Reshaping a nanobody against a DUF982 protein

The starting design is a 120-residue nanobody that sits against the helices of a DUF982 domain-containing protein from Hyphomicrobiales. None of the binders here was made or tested, so every structure and binding effect is a prediction.

The target sequence: MSKPMEIRPFGIAIDVKPGGYRVVKSIQQMSEILLDRWPEDKRNDDWEVARAACARALDTWTSAEAARAAFIMAAQAANIHVDADASGSSLPKVGDRWL

The starting nanobody: QVQLVETGGGLVQAGGSLRLSCAASGNISNIYIMGWFRQAPGKQRELVAAINSKGIITYADSVKGRFTISRDNTKGSVYLQMNSLKPEDTAVYYCAADLRDSLGKISNYWGRGTQVTVSS

In silico complex, binder last:
């Protein structure tokens, strides 16, 4: 198993309770989400692009940034909410409560 | 064989503007993502902006509100309008694309880069 490559963290609302997020910090976490948690009916060309980008990202930091972008774009295209600026410490509020 | 060619770099005063262009050519069946990265001396190459074929866009925080990425899918081209330039924007800017070639393989391609220099 390769050492995980770190990325700028982000939150993704996949396979979690309503109002929850997974915080993603590595290429390995992105790969695991694509393989294990991505809805079957959303495994389209954007998903394929994200998987290929993650496979390439084990080689360089530049590839890691490209993989992060491809993953986030695949999630957004699938209407899966992403908090690209989150470090996992700030969740969106609706009104005066967390969702 | 796929080639990305950047144009539009140069020297500009702080507060000025530049427009970068990049065109992809070769045996391409589909272009999924096009974008711009930059690398300043002694620093890692970083994402500046990317746009996919569905019009979804991401920007680095440091360029939001100043840079605008756009894409012409019929030409396989991507553009970066850079306004309110700062000396910190000085770098080599690289075009990059994730695309499917005519044999069906999805891969990542890079241009040779274009120098942008912002003088104070």
């Amino acid at each position: 198993m390769s050492k995980p490559m770190e990325i700028r963290p982000f939150g993704i609302a996949i396979d979690v309770k309503p109002g929850g997020y997974r915080v993603v910090k590595s290429i390995q976490q992105m790969s695991e989400i694509l393989l294990d948690r991505w809805p079957e009916d959303k495994r389209n060309d954007d998903w394929e692009v994200a998987r290929a980008a993650c496979a390439r990202a084990l080689d360089t930091w530049t590839s890691a940034e490209a993989a992060r972008a491809a993953f986030i774009m695949a999630a957004q295209a699938a209407n899966i909410h992403v908090d690209a600026d989150a470090s996992g410490s700030s969740l969106p509020k609706v009104g005066d409560r967390w969702l | 064989q796929v080639q990305l060619v950047e144009t539009g770099g140069g020297l500009v005063q702080a507060g000025g503007s530049l427009r970068l262009s990049c065109a992809a050519s070769g045996n391409i069946s589909n272009i999924y993502i096009m974008g711009w990265f930059r690398q300043a001396p002694g620093k890692q190459r970083e994402l500046v902006a990317a746009i996919n074929s569905k019009g979804i866009i991401t920007y680095a925080d440091s360029v939001k509100g100043r840079f605008t990425i756009s894409r012409d899918n019929t030409k396989g081209s991507v553009y970066l309008q850079m306004n309110s330039l700062k000396p910190e924007d000085t770098a080599v800017y690289y075009c990059a694309a994730d695309l499917r070639d005519s044999l069906g393989k999805i891969s990542n391609y890079w241009g040779r880069g274009t120098q942008v220099t912002v003088s104070s």

Residues are numbered sequentially along each chain, not by an antibody scheme. The binder's Tyr32, Ile33 and Ile106 lie against target Val49, while Ile33 and Thr58 touch target Met73. Salt bridges join binder Lys54 to target Asp46, Arg100 to target Asp45 and Glu48, and Asp98 to target Arg56. Each variant is built from the best design so far, the parent, and compared with it.

Is predicted binding gained or reduced with Asn30 to Ser, Lys54 to Leu, Asp98 to Asn and Ile106 to Glu? Greatly reduced, and the model cannot place the variant reliably. Position 30 has no steady contact to lose, but Leu54 and Asn98 lack the charges that paired with target Asp46 and Arg56. Glu106 also brings an acid toward target Glu48 and Val49. Any of these could contribute.

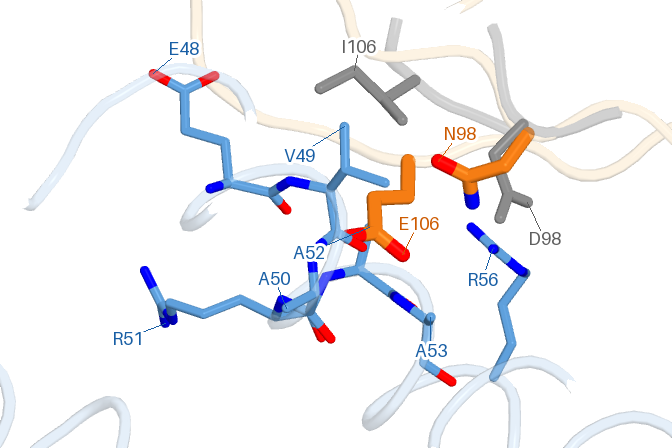
Ile106 to Glu and Asp98 to Asn, laid onto the parent's pose near target Glu48, Val49 and Arg56, with old side chains gray, new ones orange and target residues blue. Throughout, dashed lines are the polar contacts of just the one model drawn; the discussion ignores those that don't recur across predictions.

What is the expected effect of Ile33 to Pro, Asn52 to Gly, Arg100 to Tyr and Asn108 to Trp? Much weaker binding, with no dependable pose. Ile33 in CDR1 spans target Val49, Ala70 and Met73, and proline could disturb both that packing and the loop. The variant also removes the charge at 100, adds bulk beside target Arg56 and gives up Asn52's faint contacts, so the cause stays open.

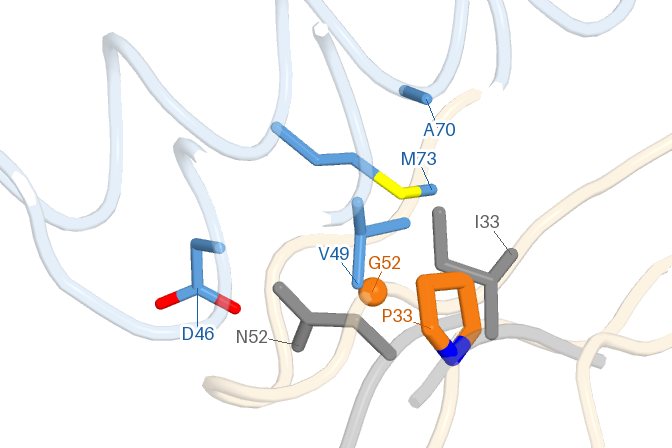
Ile33 to Pro and Asn52 to Gly, laid onto the parent's pose by target Asp46, Val49, Ala70 and Met73.

Do Tyr32 to Lys, Ala50 to Asp, Asp98 to Asn and Arg100 to Lys improve affinity? No, predicted affinity drops sharply and the pose becomes uncertain. Lys100 keeps its positive charge, but Lys32 replaces a ring resting on target Asp45 and Val49, and Asn98 cannot form a salt bridge. Asp50 puts a charge near the greasy target Met73, which may be costly.

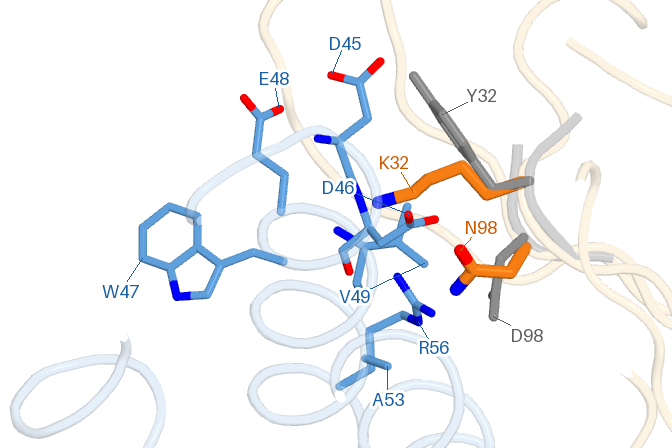
Asp98 to Asn and Tyr32 to Lys, laid onto the parent's pose around target Asp45, Val49 and Arg56.

Which direction does modelled binding move with Asn30 to Leu and Asn108 to Tyr? Downward, without a trustworthy pose. Asn108 in CDR3 lies against target Arg56, where a large ring may fit poorly, though an indirect effect of Leu30 cannot be excluded.

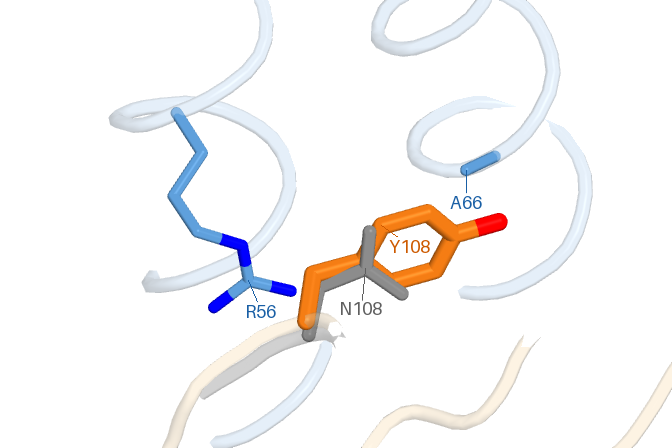
Asn108 to Tyr beside target Arg56 and Ala66.

Does the variant with Asp98 to Phe and Lys105 to Ser represent an improvement? No, a large predicted regression, with no clear placement. Lys105 has no lasting contact, whereas Asp98 supplies this parent's salt bridge to target Arg56. Removing it with no acid to take over is a plausible cause.

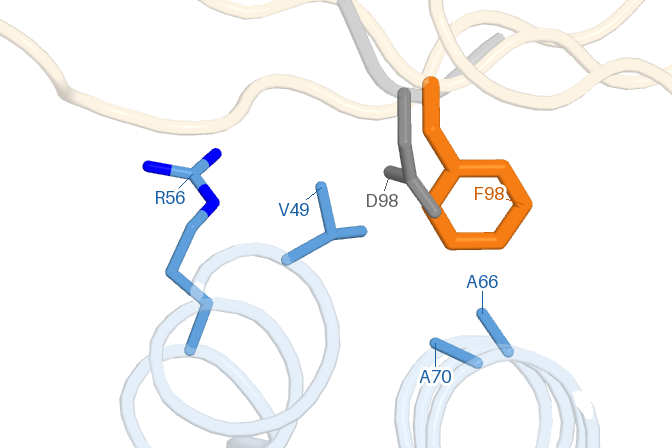
Asp98 to Phe among target Val49, Arg56, Ala66 and Ala70.

In the model, does Asn108 to Asp tighten or loosen the complex? It tightens it greatly. Aspartate has nearly the shape of asparagine, so it keeps the contact with target Arg56 while its negative charge adds a salt bridge. As the only substitution, it earns the credit, and this variant becomes the parent.

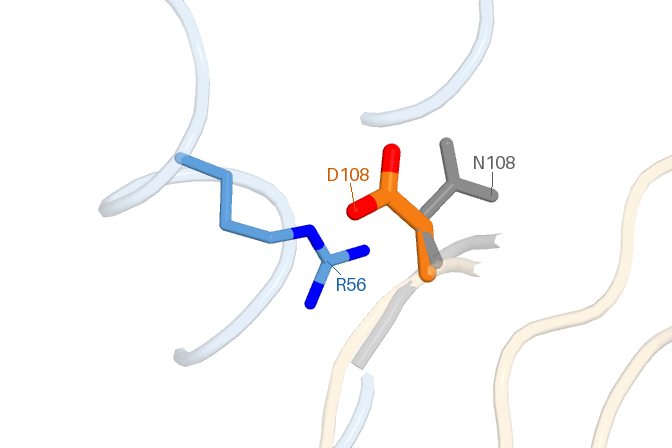
Asn108 to Asp next to target Arg56.

Is binding gained or reduced with Tyr32 to His and Ile56 to Val? Greatly reduced, by prediction. Val56 in CDR2 still touches target Met73, Gln76 and Ala77. His32 stays against target Asp45 and Val49 but loses tyrosine's hydrogen bond to Asp45. Elsewhere, binder Lys54 loses its salt bridge to target Asp46 while Asn52 gains a hydrogen bond there. Position 32 looks the likelier cause.

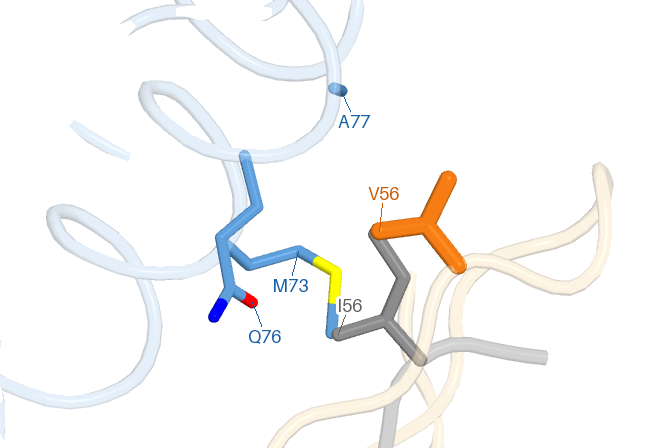
Ile56 to Val against target Met73, Gln76 and Ala77.

What should we expect from Ile33 to Phe, Asp98 to Arg, Arg100 to Tyr and Ile106 to Leu? A steep fall in predicted binding, with the pose unresolved. Arg98 turns an attraction to target Arg56 into a likely repulsion, and Tyr100 drops the salt bridges to target Asp45 and Glu48. Phe33 and Leu106 also reshape the packing around target Val49.

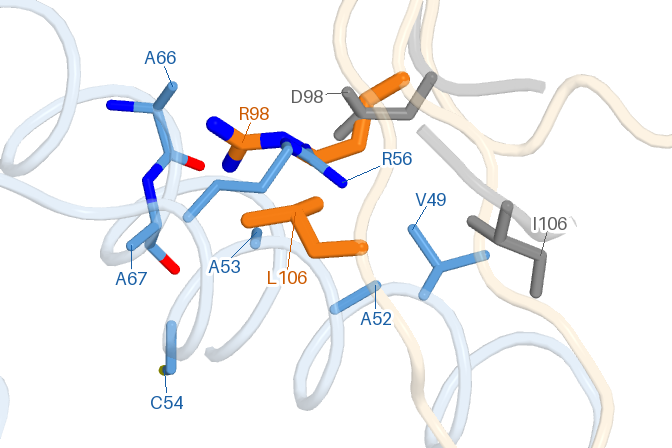
Ile106 to Leu and Asp98 to Arg, laid onto the parent's pose near target Val49, Ala52, Ala53 and Arg56.

Do Thr58 to Ile and Ser107 to Asp improve affinity? Yes, predicted affinity improves, and both carry forward. Thr58 rested on target Met73, while the more hydrophobic isoleucine also reaches Ala69 and Ile72. Ser107 only grazed target Arg56, while aspartate forms a salt bridge with it. Both look useful, but their shares cannot be separated.

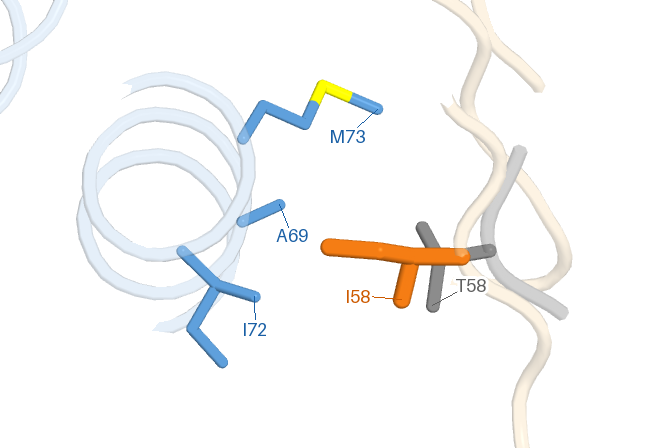
Thr58 to Ile by target Ala69, Ile72 and Met73.

Which way does binding move with Tyr32 to Leu, Ala50 to Thr, Ile58 to Asp and Asp98 to Tyr? Downward in the model. Leu32 keeps target Val49 but loses Asp45, and Thr50 makes only faint contact. Asp58 exchanges its hydrophobic patch for a hydrogen bond to target Gln76. Tyr98 gives up target Arg56 to lie on Val49, Ala53, Ala66 and Ala70, with a hydrogen bond to the Ala66 backbone. These new contacts apparently do not repay the losses.

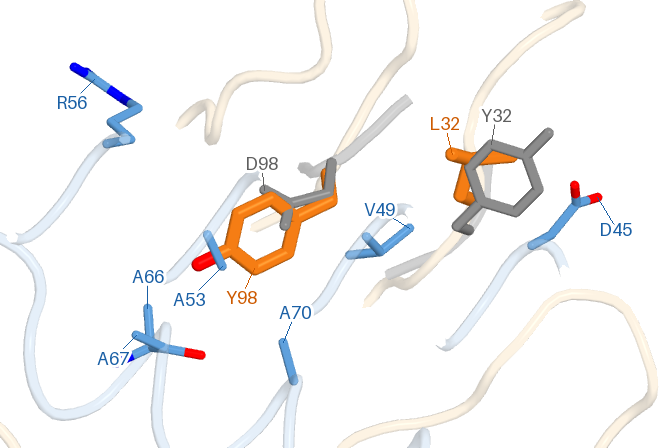
Asp98 to Tyr and Tyr32 to Leu around target Asp45, Val49, Arg56 and Ala66.

Is the variant with Tyr32 to Val, Ile33 to Thr, Ile51 to Tyr and Asp107 to Tyr an improvement? No, a predicted regression. Val32 retains its target neighbors, and position 51 remains marginal. Thr33, however, gives up isoleucine's packing on target Val49, Ala70 and Met73, and Tyr107 only brushes target Arg56. Those losses seem the best explanation.

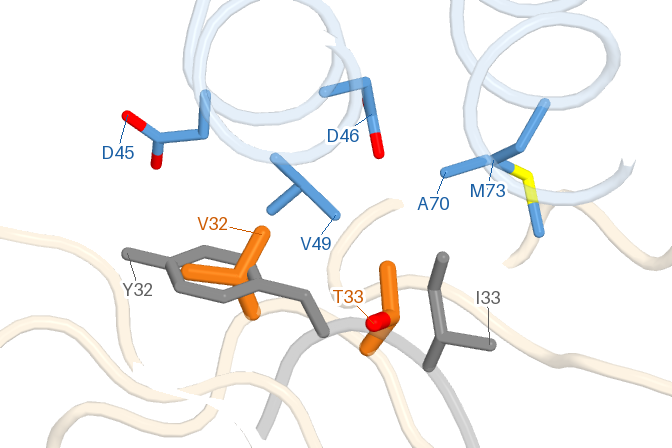
Tyr32 to Val and Ile33 to Thr near target Asp45, Val49, Ala70 and Met73.

Do Ile33 to Val and Asp107 to Tyr tighten or loosen the modelled complex? They loosen it greatly, leaving no reliable pose. Valine has less reach toward target Val49, Ala70 and Met73, and tyrosine again removes an acid from target Arg56. The contacts do not explain why this fares worse than the previous, more heavily altered variant.

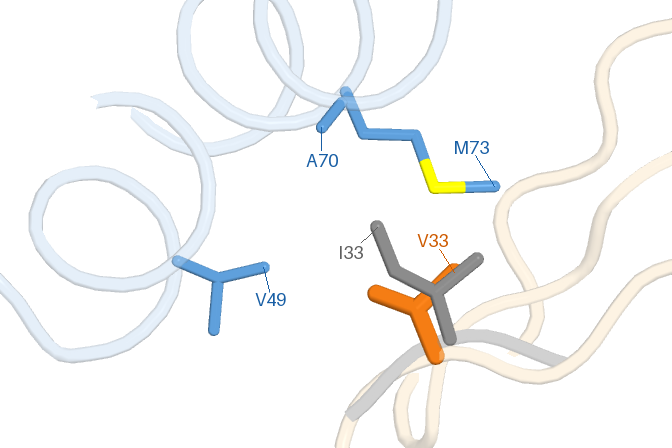
Ile33 to Val facing target Val49, Ala70 and Met73.

Is predicted binding gained or reduced with Ile56 to Val, Asp98 to Ile, Arg100 to Trp and Ile106 to Val? Gained, and the pose shifts. Val56 keeps its contacts, while Ile98 leaves target Val49 and Arg56 for Ala66. Trp100 trades a salt bridge with target Glu48 for broad packing on Asp45, Glu48 and Val49. Val106 lies on target Val49, Ala52 and Ala53 and makes a backbone hydrogen bond to Arg56. With Asp107 and Asp108 serving that arginine, the charge at 98 may be dispensable. No one substitution can claim the gain, and all four pass into the new parent.

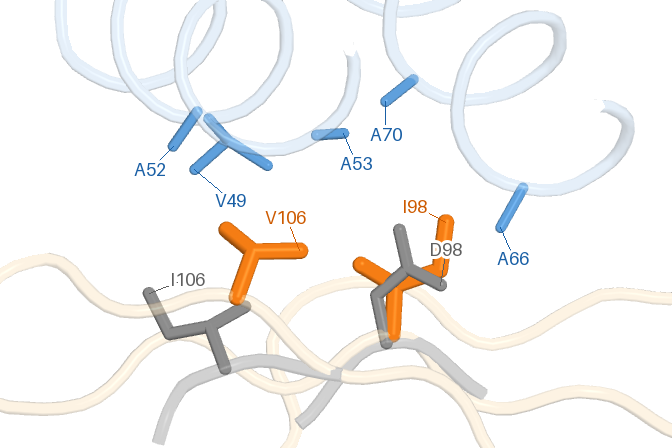
Ile106 to Val and Asp98 to Ile, with the old binder laid onto the new pose, by target Val49, Ala52, Ala53 and Ala66.

What is the expected effect of Asn52 to Lys, Lys54 to Arg, Gly104 to Asn and Asp107 to Trp? Diminished binding. Lys52 turns a hydrogen bond with target Asp46 into a salt bridge, but Arg54 loses the bridge that lysine now makes with target Asp45. Trp107 rests on target Arg56 without pairing with its charge, and position 104 stays peripheral. The lost charge pairs probably outweigh the new one.

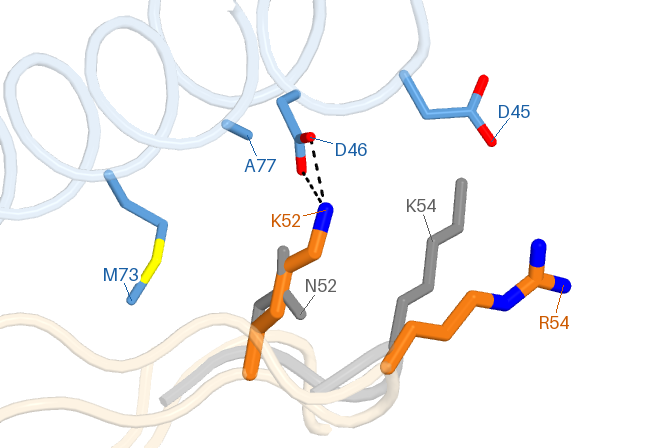
Asn52 to Lys and Lys54 to Arg near target Asp45, Asp46 and Met73.

Does Val106 to Arg improve affinity? No, predicted affinity drops. The arginine hydrogen bonds to target Thr62 and Ser63, abandoning valine's packing on Val49, Ala52 and Ala53 and its backbone bond to Arg56. Framework salt bridges to target Glu65 and Arg8 also disappear. A long, charged side chain seems ill suited to this small hydrophobic patch.

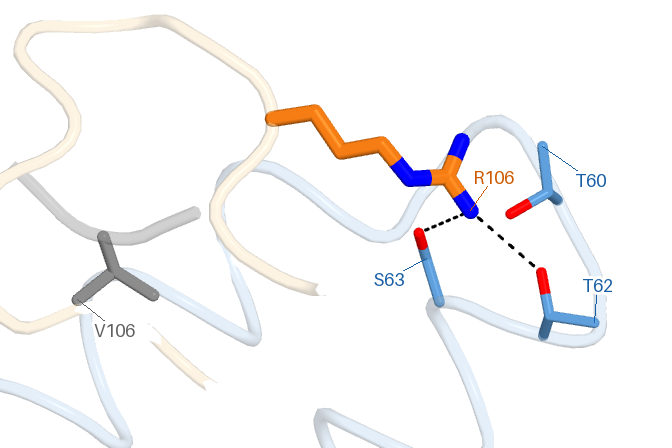
Val106 to Arg, with the old binder laid onto the new pose, by target Thr60, Thr62 and Ser63.

Which direction does predicted binding move with Val56 to Ile? It stays about flat, so the parent is kept. Both side chains touch target Met73, Gln76 and Ala77. This suggests that valine here contributed little to the earlier gain, or to the loss alongside His32.

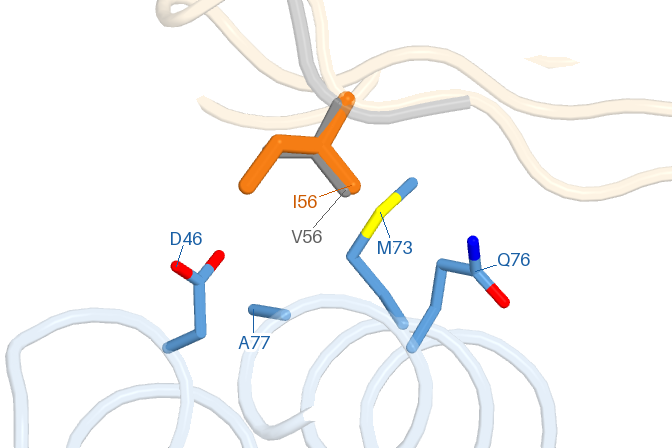
Val56 to Ile near target Met73, Gln76 and Ala77.

The best design overall carries Val56, Ile58, Ile98, Trp100, Val106, Asp107 and Asp108. It is predicted to bind far better than the start, with a confidently modelled interface.

Its sequence: QVQLVETGGGLVQAGGSLRLSCAASGNISNIYIMGWFRQAPGKQRELVAAINSKGVIIYADSVKGRFTISRDNTKGSVYLQMNSLKPEDTAVYYCAAILWDSLGKVDDYWGRGTQVTVSS

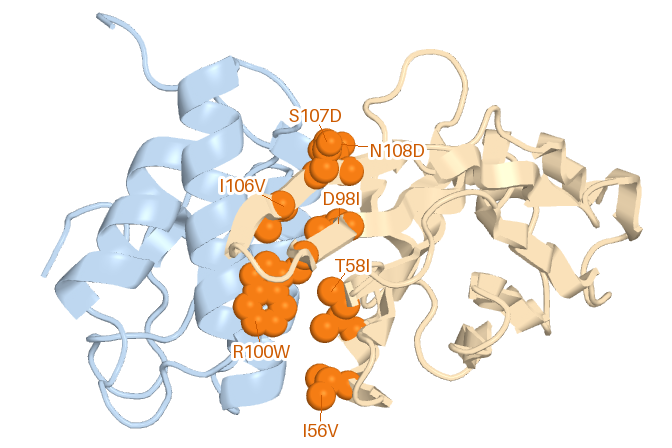
The final complex, with the target pale blue, the binder pale orange and the side chains that differ from the start as orange spheres.

The predictions favor acids facing target Arg56, most clearly Asp at binder position 108, supported by Asp107. They favor hydrophobic cover for the target helices: Ile33 and Ile58 around Met73, either Val or Ile at 56, and a compact Val106 over Val49, Ala52 and Ala53. With both acids in place, Ile98 and Trp100 work as part of a set. At the target's acidic Asp45 and Asp46, the favored design keeps binder Tyr32, Asn52 and Lys54, while framework Arg45 and Glu46 pair with target Glu65 and Arg8.

The clearest thing to avoid is arginine at 106. Replacing Tyr32 or Ile33, putting aromatics at 107 or 108, and removing Asp98 with no other acid near target Arg56 also look unfavorable, though each appears only alongside other substitutions.